A lysine near the end of the target chain stands out at this site, because every helix of the starting binder reaches it. The target is a polyisoprenoid-binding protein from Campylobacterota, and the binder is a 63-residue helical miniprotein lying across its strands and neighboring loops.

Here is the target: MKMIHTLALTTLLGLTAASATEYLVDSTHSTVGFKIRHMMVASVRGTFKKYSGHYDYNPKTHQIKSLEGTAQIASIFTDDKQRDEHLRSKDFFDAEKYPKMTLKLIKHTGDKALVELTIKGITKQVEFDVDYLSNESKDPWGAIKTGFELHGKISRKAYNILFNKILETGGVAVGDEVKINLELEGIKVDKKS

And here is the starting binder: SEEEEDKKIIRAMIRALEQYVDQNPDVDSEEQRRLMLALVRLVQESGNPEEALKQFKKILAEQ

In silico complex, binder last:
């Protein structure tokens, strides 16, 4: 009697592991964004326009098994040409020396994801909230898609992004906290039978 | 396992695309998506990830 129960349990665990599938991040339907507050004025919002990524995801369990992504710093966009050029400069991101930032998932547990985030050559572990873990859907052209959102907060000073002088006109410095918003949609990569 | 080997090959294709985009700064988002969809189609239609990888590398070299 005990042997029969043990056999059934091991069979069930094996089936769930086989369902994870690779997805390519669709850069035309995703967002890699950030927001930082002015204490007296308003938020500065930006995106990175050029990025790539891929993830391994089980749409039945909503488990993210892996996620890797890269954004090109030079593609930073805040809708202000002068600010964007300054953000690329040695005062901020130093895009010439550090052209890319990267993200790699360590683990996904429930509504939390622990990631390694690398900016300006500095790597830190950051906990993100995970939202909107999707089922599969099919677009009008037949591609199978999934998606999810990651929301996190970092200290810009912890990544050696220290310059604040140009934003102090009007009396108040830009805050240290940067909110990160990743809205990801991926296209399934799987071979046909 | 066969599924793990297929994933390794698919990830090799993905890395080839990422390297190409990184090395070619004039590639815009529409061209990147076109190459991404070509990758997906090759994996789906070939049935053999190793052949799909070979064909995808030829596409990248011909850009």
């Amino acid at each position: 009697m005990k042997m029969i129960h043990t056999l059934a349990l091991t069979t069930l665990l094996g089936l769930t592991a086989a369902s994870a599938t690779e997805y390519l991040v669709d850069s035309t339907h995703s967002t890699v964004g950030f927001k930082i507050r002015h204490m007296m004025v308003a938020s500065v919002r930006g995106t990175f326009k050029k990025y790539s990524g891929h993830y391994d995801y089980n749409p039945k369990t909503h488990q993210i098994k892996s996620l890797e992504g890269t954004a090109q710093i030079a593609s930073i966009f805040t809708d202000d040409k002068q600010r964007d050029e300054h953000l690329r400069s040695k005062d901020f991101f130093d895009a010439e020396k550090y052209p890319k930032m990267t993200l790699k998932l360590i683990k996904h547990t429930g509504d939390k994801a622990l990631v390694e985030l690398t900016i300006k050559g500095i790597t830190k572990q950051v906990e993100f909230d995970v939202d909107y873990l999707s089922n599969e859907s099919k677009d009008p052209w037949g591609a199978i898609k999934t998606g999810f959102e990651l929301h996190g907060k970092i200290s810009r000073k912890a990544y050696n992004i220290l310059f604040n002088k140009i934003l102090e006109t009007g009396g108040v410095a830009v805050g240290d906290e940067v909110k990160i918003n990743l809205e990801l949609e991926g296209i399934k990569v799987d071979k046909k039978s | 396992s066969e599924e793990e080997e297929d994933k390794k090959i698919i990830r090799a294709m993905i890395r080839a695309l990422e390297q190409y985009v990184d090395q070619n700064p004039d590639v815009d988002s529409e061209e990147q998506r076109r190459l991404m969809l070509a990758l997906v189609r090759l994996v789906q239609e070939s049935g053999n990830p190793e052949e799909a990888l070979k064909q995808f590398k030829k596409i990248l070299a011909e850009q």

The structures are computed, and every effect we discuss rests on how a prediction rates the interface, with nothing measured at the bench.

That lysine is target Lys191. It forms salt bridges with binder Glu2 and Asp6, and touches binder Val43 and Pro49. Farther along the site, binder Lys7 and Arg11 face acidic residues, while Ile14, Met36 and Leu39 gather around target Leu24. Each mutant is compared with the parent, meaning the best design so far, and mutations always refer to the binder.

## Val43 to Ile

We begin in the second helix with Val43 to Ile, a predicted loss. Valine rests against target Val189, Asp190 and Lys191. Isoleucine, one carbon larger, keeps Val189 and Lys191 but leaves Asp190, which suggests there is little spare room here.

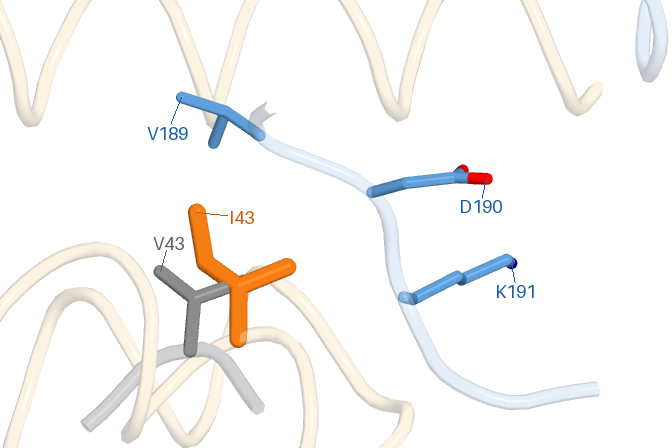
Binder Val43 to Ile beside target Val189, Asp190 and Lys191, with the old side chain gray, the new one orange and target residues blue. Dashes in these pictures mark polar contacts in a single prediction; the discussion ignores those that don't recur across predictions.

## Lys7 to Arg

Changing Lys7 to Arg, in the first helix, leaves predicted affinity about the same. Both side chains are positive and both form a salt bridge with target Asp56, although binder Asp6 loosens its packing against target Lys191. The parent keeps its lysine.

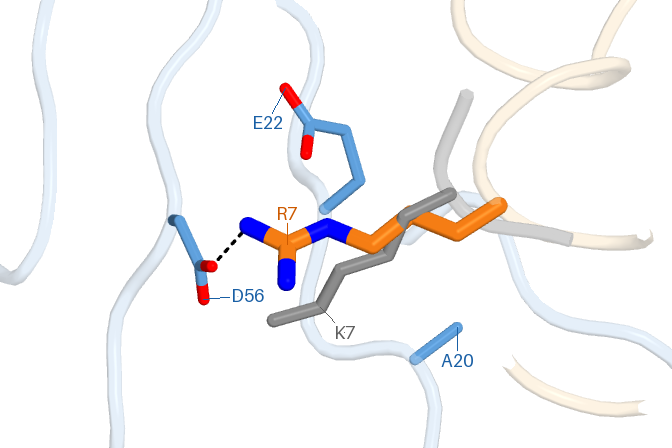
Lys7 to Arg, with target Ala20, Glu22 and Asp56.

## Glu18 to Lys and Asp22 to Pro

Together, Glu18 to Lys and Asp22 to Pro are strongly disfavored by the calculation. In the parent, Glu18 grazes target Ser52, Gly53 and His54, and Asp22 pairs with target Lys100. The mutant cannot be placed reliably on the target. Reversing a charge, removing a salt-bridge partner and putting proline in a helix could each contribute.

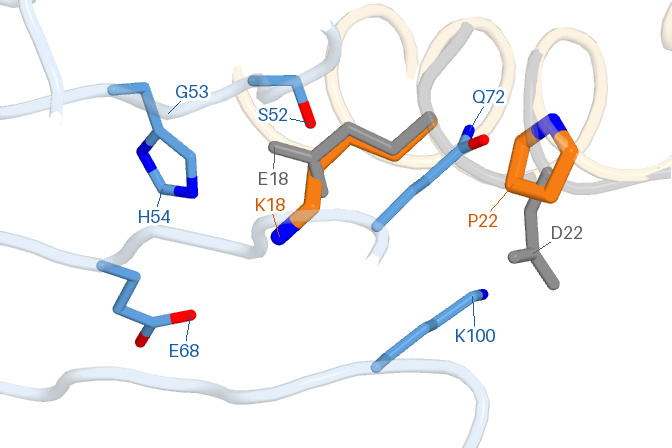
Glu18 to Lys and Asp22 to Pro, with target Ser52, Gly53, His54, Glu68, Gln72 and Lys100.

## Asp6 to Glu and Val43 to Met

Predicted affinity is lower with Asp6 to Glu plus Val43 to Met. Glutamate keeps the negative charge but loses aspartate's salt bridge to target Lys191, and methionine retains only target Val189. Binder Glu2 also loses its bridge to Lys191. The arrangement around that lysine seems sensitive to length, though we cannot separate the two mutations.

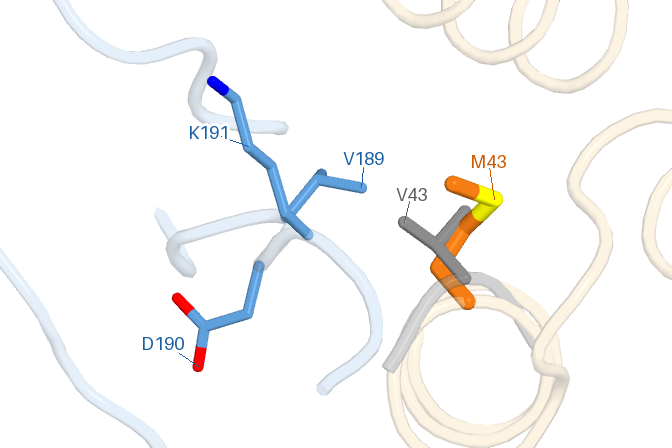
Val43 to Met, with target Val189, Asp190 and Lys191.

## Pro49 to Ser

In the third helix, Pro49 to Ser makes no clear difference to the prediction. The proline ring leans on target Lys191, whereas serine hydrogen-bonds to it. Meanwhile, binder Glu2 loses its salt bridge and binder Val40 leaves target Ile187. These changes may roughly cancel, and proline stays.

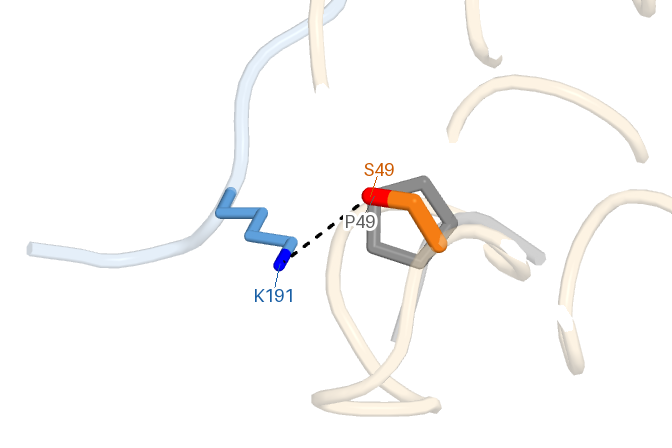
Pro49 to Ser, beside target Lys191.

## Tyr20 to Phe and Leu39 to Ile

The pair Tyr20 to Phe and Leu39 to Ile gives a predicted gain. Neither aromatic ring at position 20 makes lasting contact with the target, and isoleucine sits against target Leu24 just as leucine does. Elsewhere, binder Arg11 gains contact with target His54 and binder Glu18 hydrogen-bonds to target Ser52, while some other contacts fade. The binder may be settling differently, but neither mutation can take the credit alone. Both enter the parent.

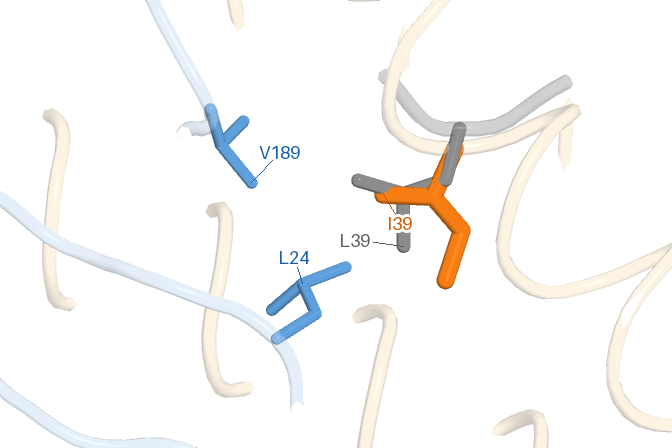
Leu39 to Ile, with target Leu24 and Val189.

## Val27 to Glu and Arg33 to His

Combining Val27 to Glu with Arg33 to His is expected to hurt badly. Position 27, in a loop, keeps its backbone hydrogen bond to target Lys50. Arg33, in the second helix, has a salt bridge to target Asp26 and a hydrogen bond to target Thr28, while histidine merely rests against Thr28. It is tempting to blame the missing bridge, but this mutant does not isolate it.

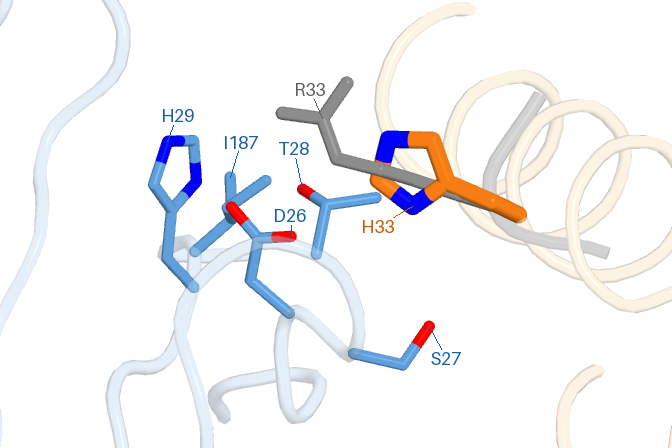
Arg33 to His, with target Asp26, Ser27, Thr28, His29 and Ile187.

## Gln44 to Asp

Gln44 to Asp, late in the second helix, is disfavored by the calculation. Both residues make the same backbone-to-backbone hydrogen bond with target Lys192, so the contacts offer no explanation. Aspartate's poor fit to helices, or its charge near target Asp190, might matter.

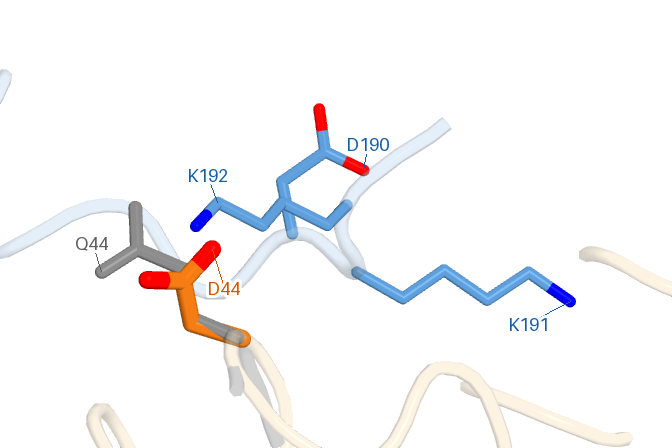
Gln44 to Asp, with target Asp190, Lys191 and Lys192.

## Leu37 to Tyr

With Leu37 to Tyr we see a large predicted loss. Leucine only brushes target Ile187, and tyrosine lies firmly against it. However, binder Arg33 packs less closely with target Asp26, and binder Gln44 loses its backbone bond. The ring may displace its neighbors, so an added contact need not improve the whole interface.

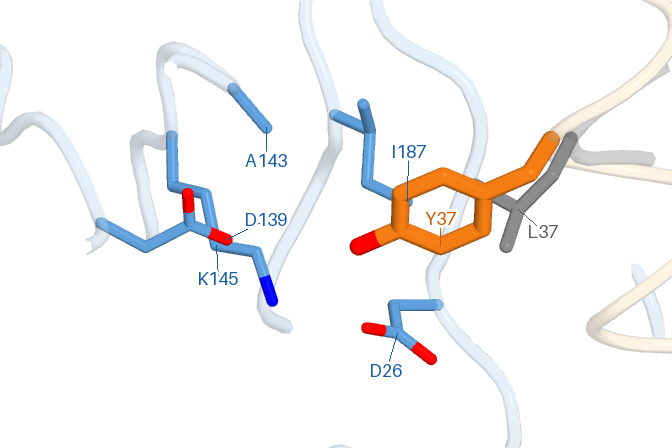
Leu37 to Tyr, with target Asp26, Asp139, Ala143, Lys145 and Ile187.

## Arg33 to Ile

For Arg33 to Ile, predicted affinity is much lower. Isoleucine still touches target Asp26 and Thr28 but cannot make arginine's salt bridge or hydrogen bond. Contacts from binder Val40 and Gln44 also go. A branched, oily side chain probably suits this polar loop poorly.

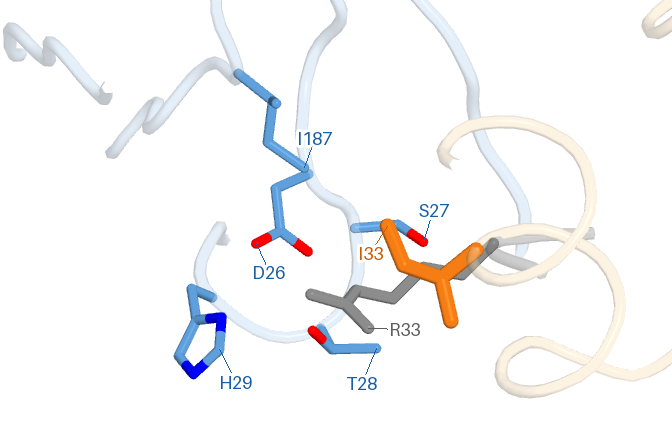
Arg33 to Ile, with target Asp26, Ser27, Thr28, His29 and Ile187.

## Lys7 to Arg and Asp22 to Ala

Pairing Lys7 to Arg with Asp22 to Ala is expected to hurt. Arginine keeps the bridge to target Asp56 but lacks lysine's hydrogen bond to the backbone of target Ala20. Alanine gives up the bridge to target Lys100 and scarcely reaches target Gln72. Since Arg7 alone was neutral in an earlier parent, position 22 is the likelier cause.

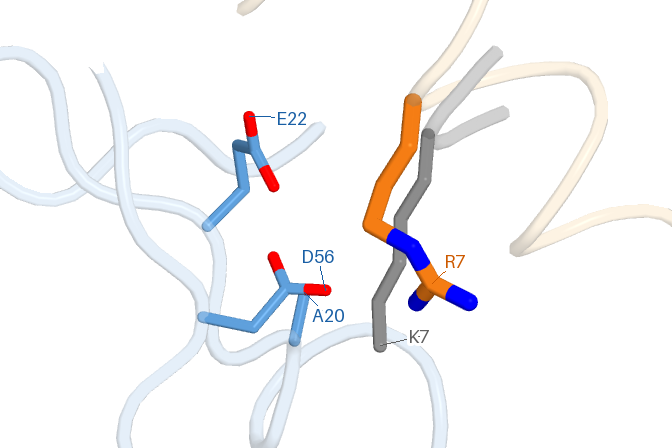
Lys7 to Arg, with target Ala20, Glu22 and Asp56.

## Val43 to Tyr

Val43 to Tyr brings a steep predicted loss. Valine nestles against target Val189 and Lys191, but with tyrosine the calculation finds no dependable arrangement of the complex. Crowding is a reasonable inference, consistent with the isoleucine and methionine mutants.

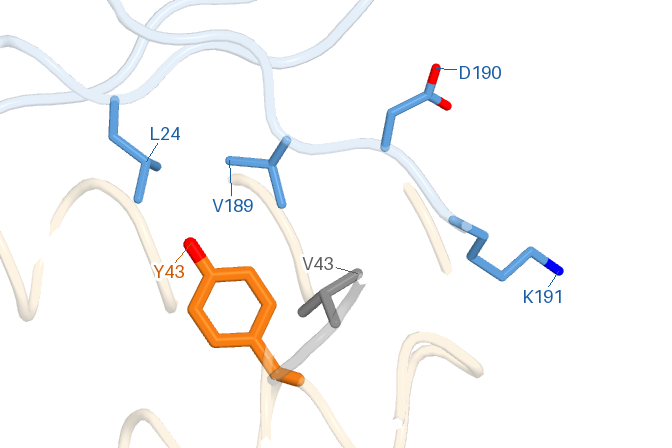
Val43 to Tyr, laid onto the parent's pose, with target Leu24, Val189, Asp190 and Lys191.

## Lys7 to Arg and Met36 to Ile

The calculation is essentially indifferent to Lys7 to Arg with Met36 to Ile. Arginine again keeps target Asp56 and loses the Ala20 backbone. Isoleucine holds methionine's contact with target Leu24 and adds Ile187. New contacts appear at target Ser27 and Thr28 while others vanish at Ser52 and Ser66, apparently an even trade. The parent is unchanged.

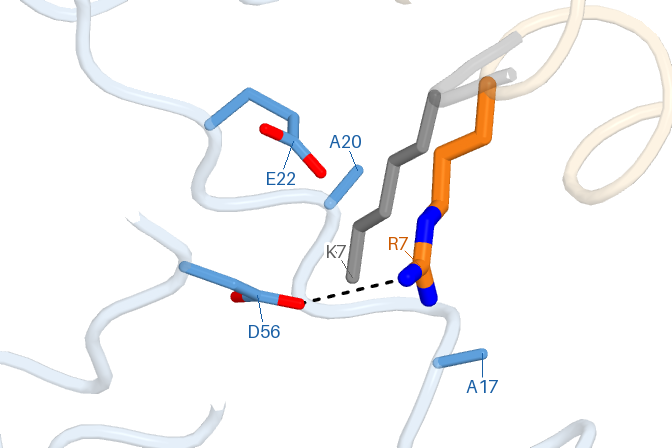
Lys7 to Arg, with target Ala17, Ala20, Glu22 and Asp56.

## Arg33 to Ala

Trimming Arg33 to Ala lowers predicted affinity. Arginine's polar bonds to target Asp26 and Thr28 disappear, and the methyl group hardly reaches Ser27 and Thr28. The loss is smaller than with isoleucine, perhaps because leaving this polar patch uncovered costs less than pressing a hydrophobic group against it.

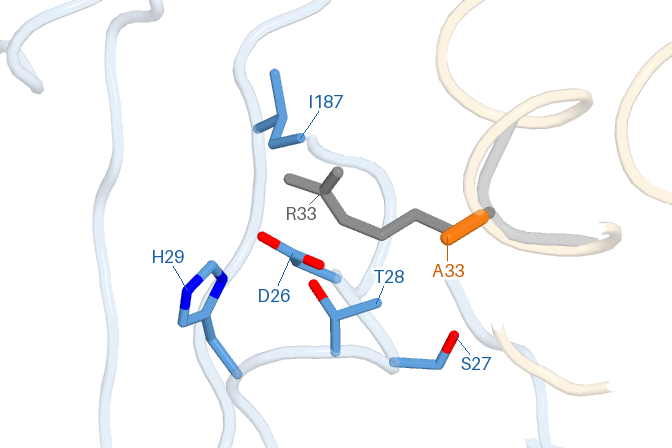
Arg33 to Ala, with target Asp26, Ser27, Thr28, His29 and Ile187.

## Gln44 to Lys

Gln44 to Lys is favored by the calculation. The backbone bond to target Lys192 is lost, and lysine only skims target Asp190, Lys191 and Lys192, so direct contacts do not explain the gain. Better compatibility with the helix or with nearby Asp190 would fit both this result and the aspartate mutant. Lys44 joins the parent.

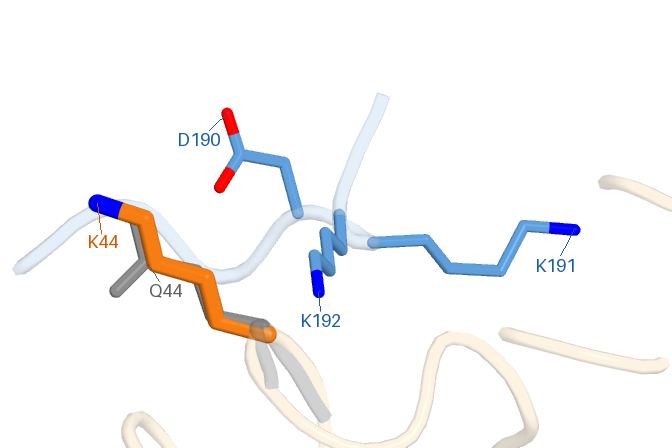
Gln44 to Lys, with target Asp190, Lys191 and Lys192.

## Ile14 to Trp

Back in the first helix, Ile14 to Trp is expected to help. In this parent, isoleucine touches just target Leu24. Tryptophan keeps that contact, spreads across target Ser52, Gly53, His54, Glu68 and Thr70, and hydrogen-bonds to Ser52. Glycine has no side chain, which plausibly leaves room for the broad ring on the strands. Hydrogen bonds to the backbone of target Lys50 and Tyr51 are lost from binder Pro25 and Gln32, yet Trp14 is carried forward.

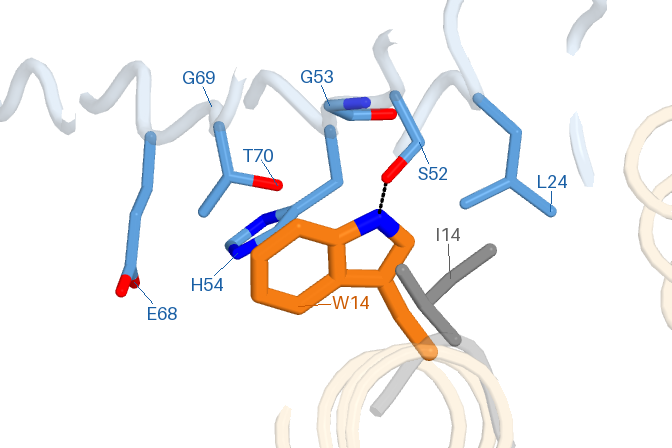
Ile14 to Trp, with target Leu24, Ser52, Gly53, His54, Glu68, Gly69 and Thr70.

## Lys7 to Arg and Trp14 to Ile

Predicted affinity falls sharply with Lys7 to Arg and Trp14 to Ile. Arginine now rests on target Glu22, giving up lysine's contacts with Ala20, Thr21 and Asp56. Isoleucine reaches only target Leu24 and His54, although the bonds from binder Pro25 and Gln32 return. The previous mutant suggests that removing the ring matters, and arginine may add to the cost.

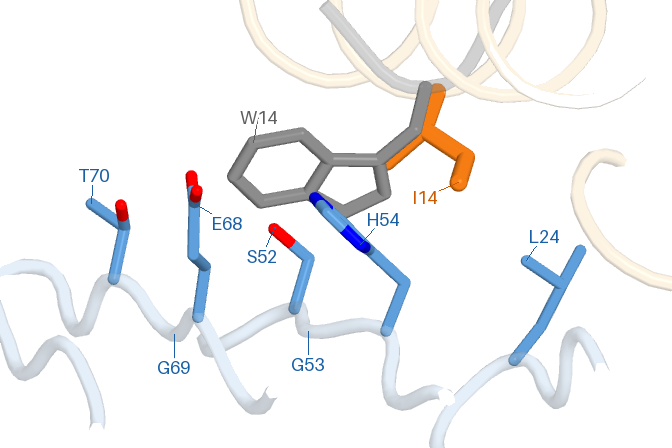
Trp14 to Ile, with target Leu24, Ser52, Gly53, His54, Glu68, Gly69 and Thr70.

## Arg33 to His

On its own, Arg33 to His leaves the prediction about level. Histidine stays against target Thr28 without arginine's hydrogen bond or its bridge to target Asp26, so that bridge is dispensable in this parent. The earlier loss with histidine may reflect Val27 to Glu, or the different parent. Arginine stays.

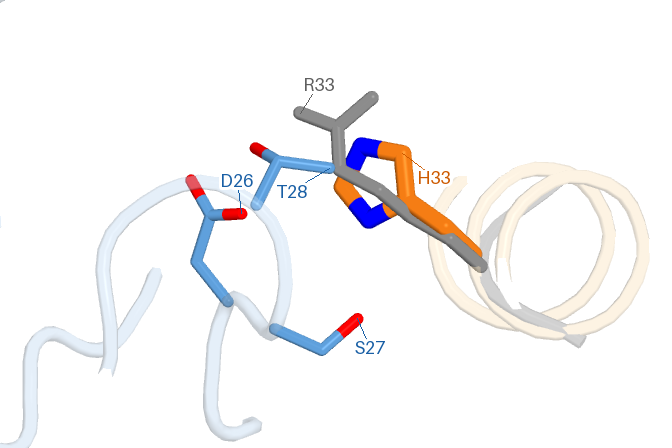
Arg33 to His, with target Asp26, Ser27 and Thr28.

## What the target wants

The best design carries Ile14 to Trp, Tyr20 to Phe, Leu39 to Ile and Gln44 to Lys. It is predicted to bind far better than the start, with a confidently modelled interface.

Its sequence is: SEEEEDKKIIRAMWRALEQFVDQNPDVDSEEQRRLMLAIVRLVKESGNPEEALKQFKKILAEQ

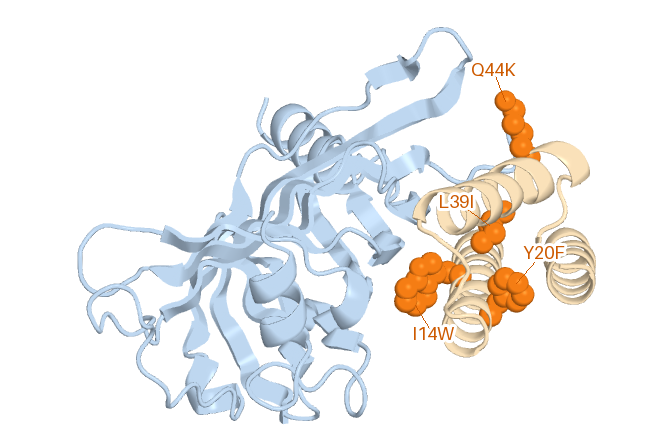
The final complex, with the target pale blue, the binder pale orange and side chains that differ from the start as orange spheres.

The predictions favor a broad aromatic ring at binder position 14, covering the strands around target Gly53. Beside it, hydrophobic side chains at binder positions 36, 39 and 40 meet target Leu24 and Ile187. Position 43 does best as a compact valine against target Val189 and Lys191.

Complementary charges surround these contacts in the model. Binder Glu2 and Asp6 hold target Lys191, and binder Asp22 pairs with target Lys100. Binder Lys7, Arg11 and Arg15 meet the target's acidic Asp56, Glu22 and Glu68, though not all these pairs are tested. At binder position 33, the predictions favor a sizable polar residue, arginine or, in the final design, histidine. At 44 they prefer lysine, for reasons the contacts leave open.

They advise against added bulk at 43, tyrosine at 37, isoleucine or alanine at 33, and aspartate at 44. Paired mutations also warrant caution about disturbing the binder's acidic residues at 6, 18 and 22, or placing glutamate at 27.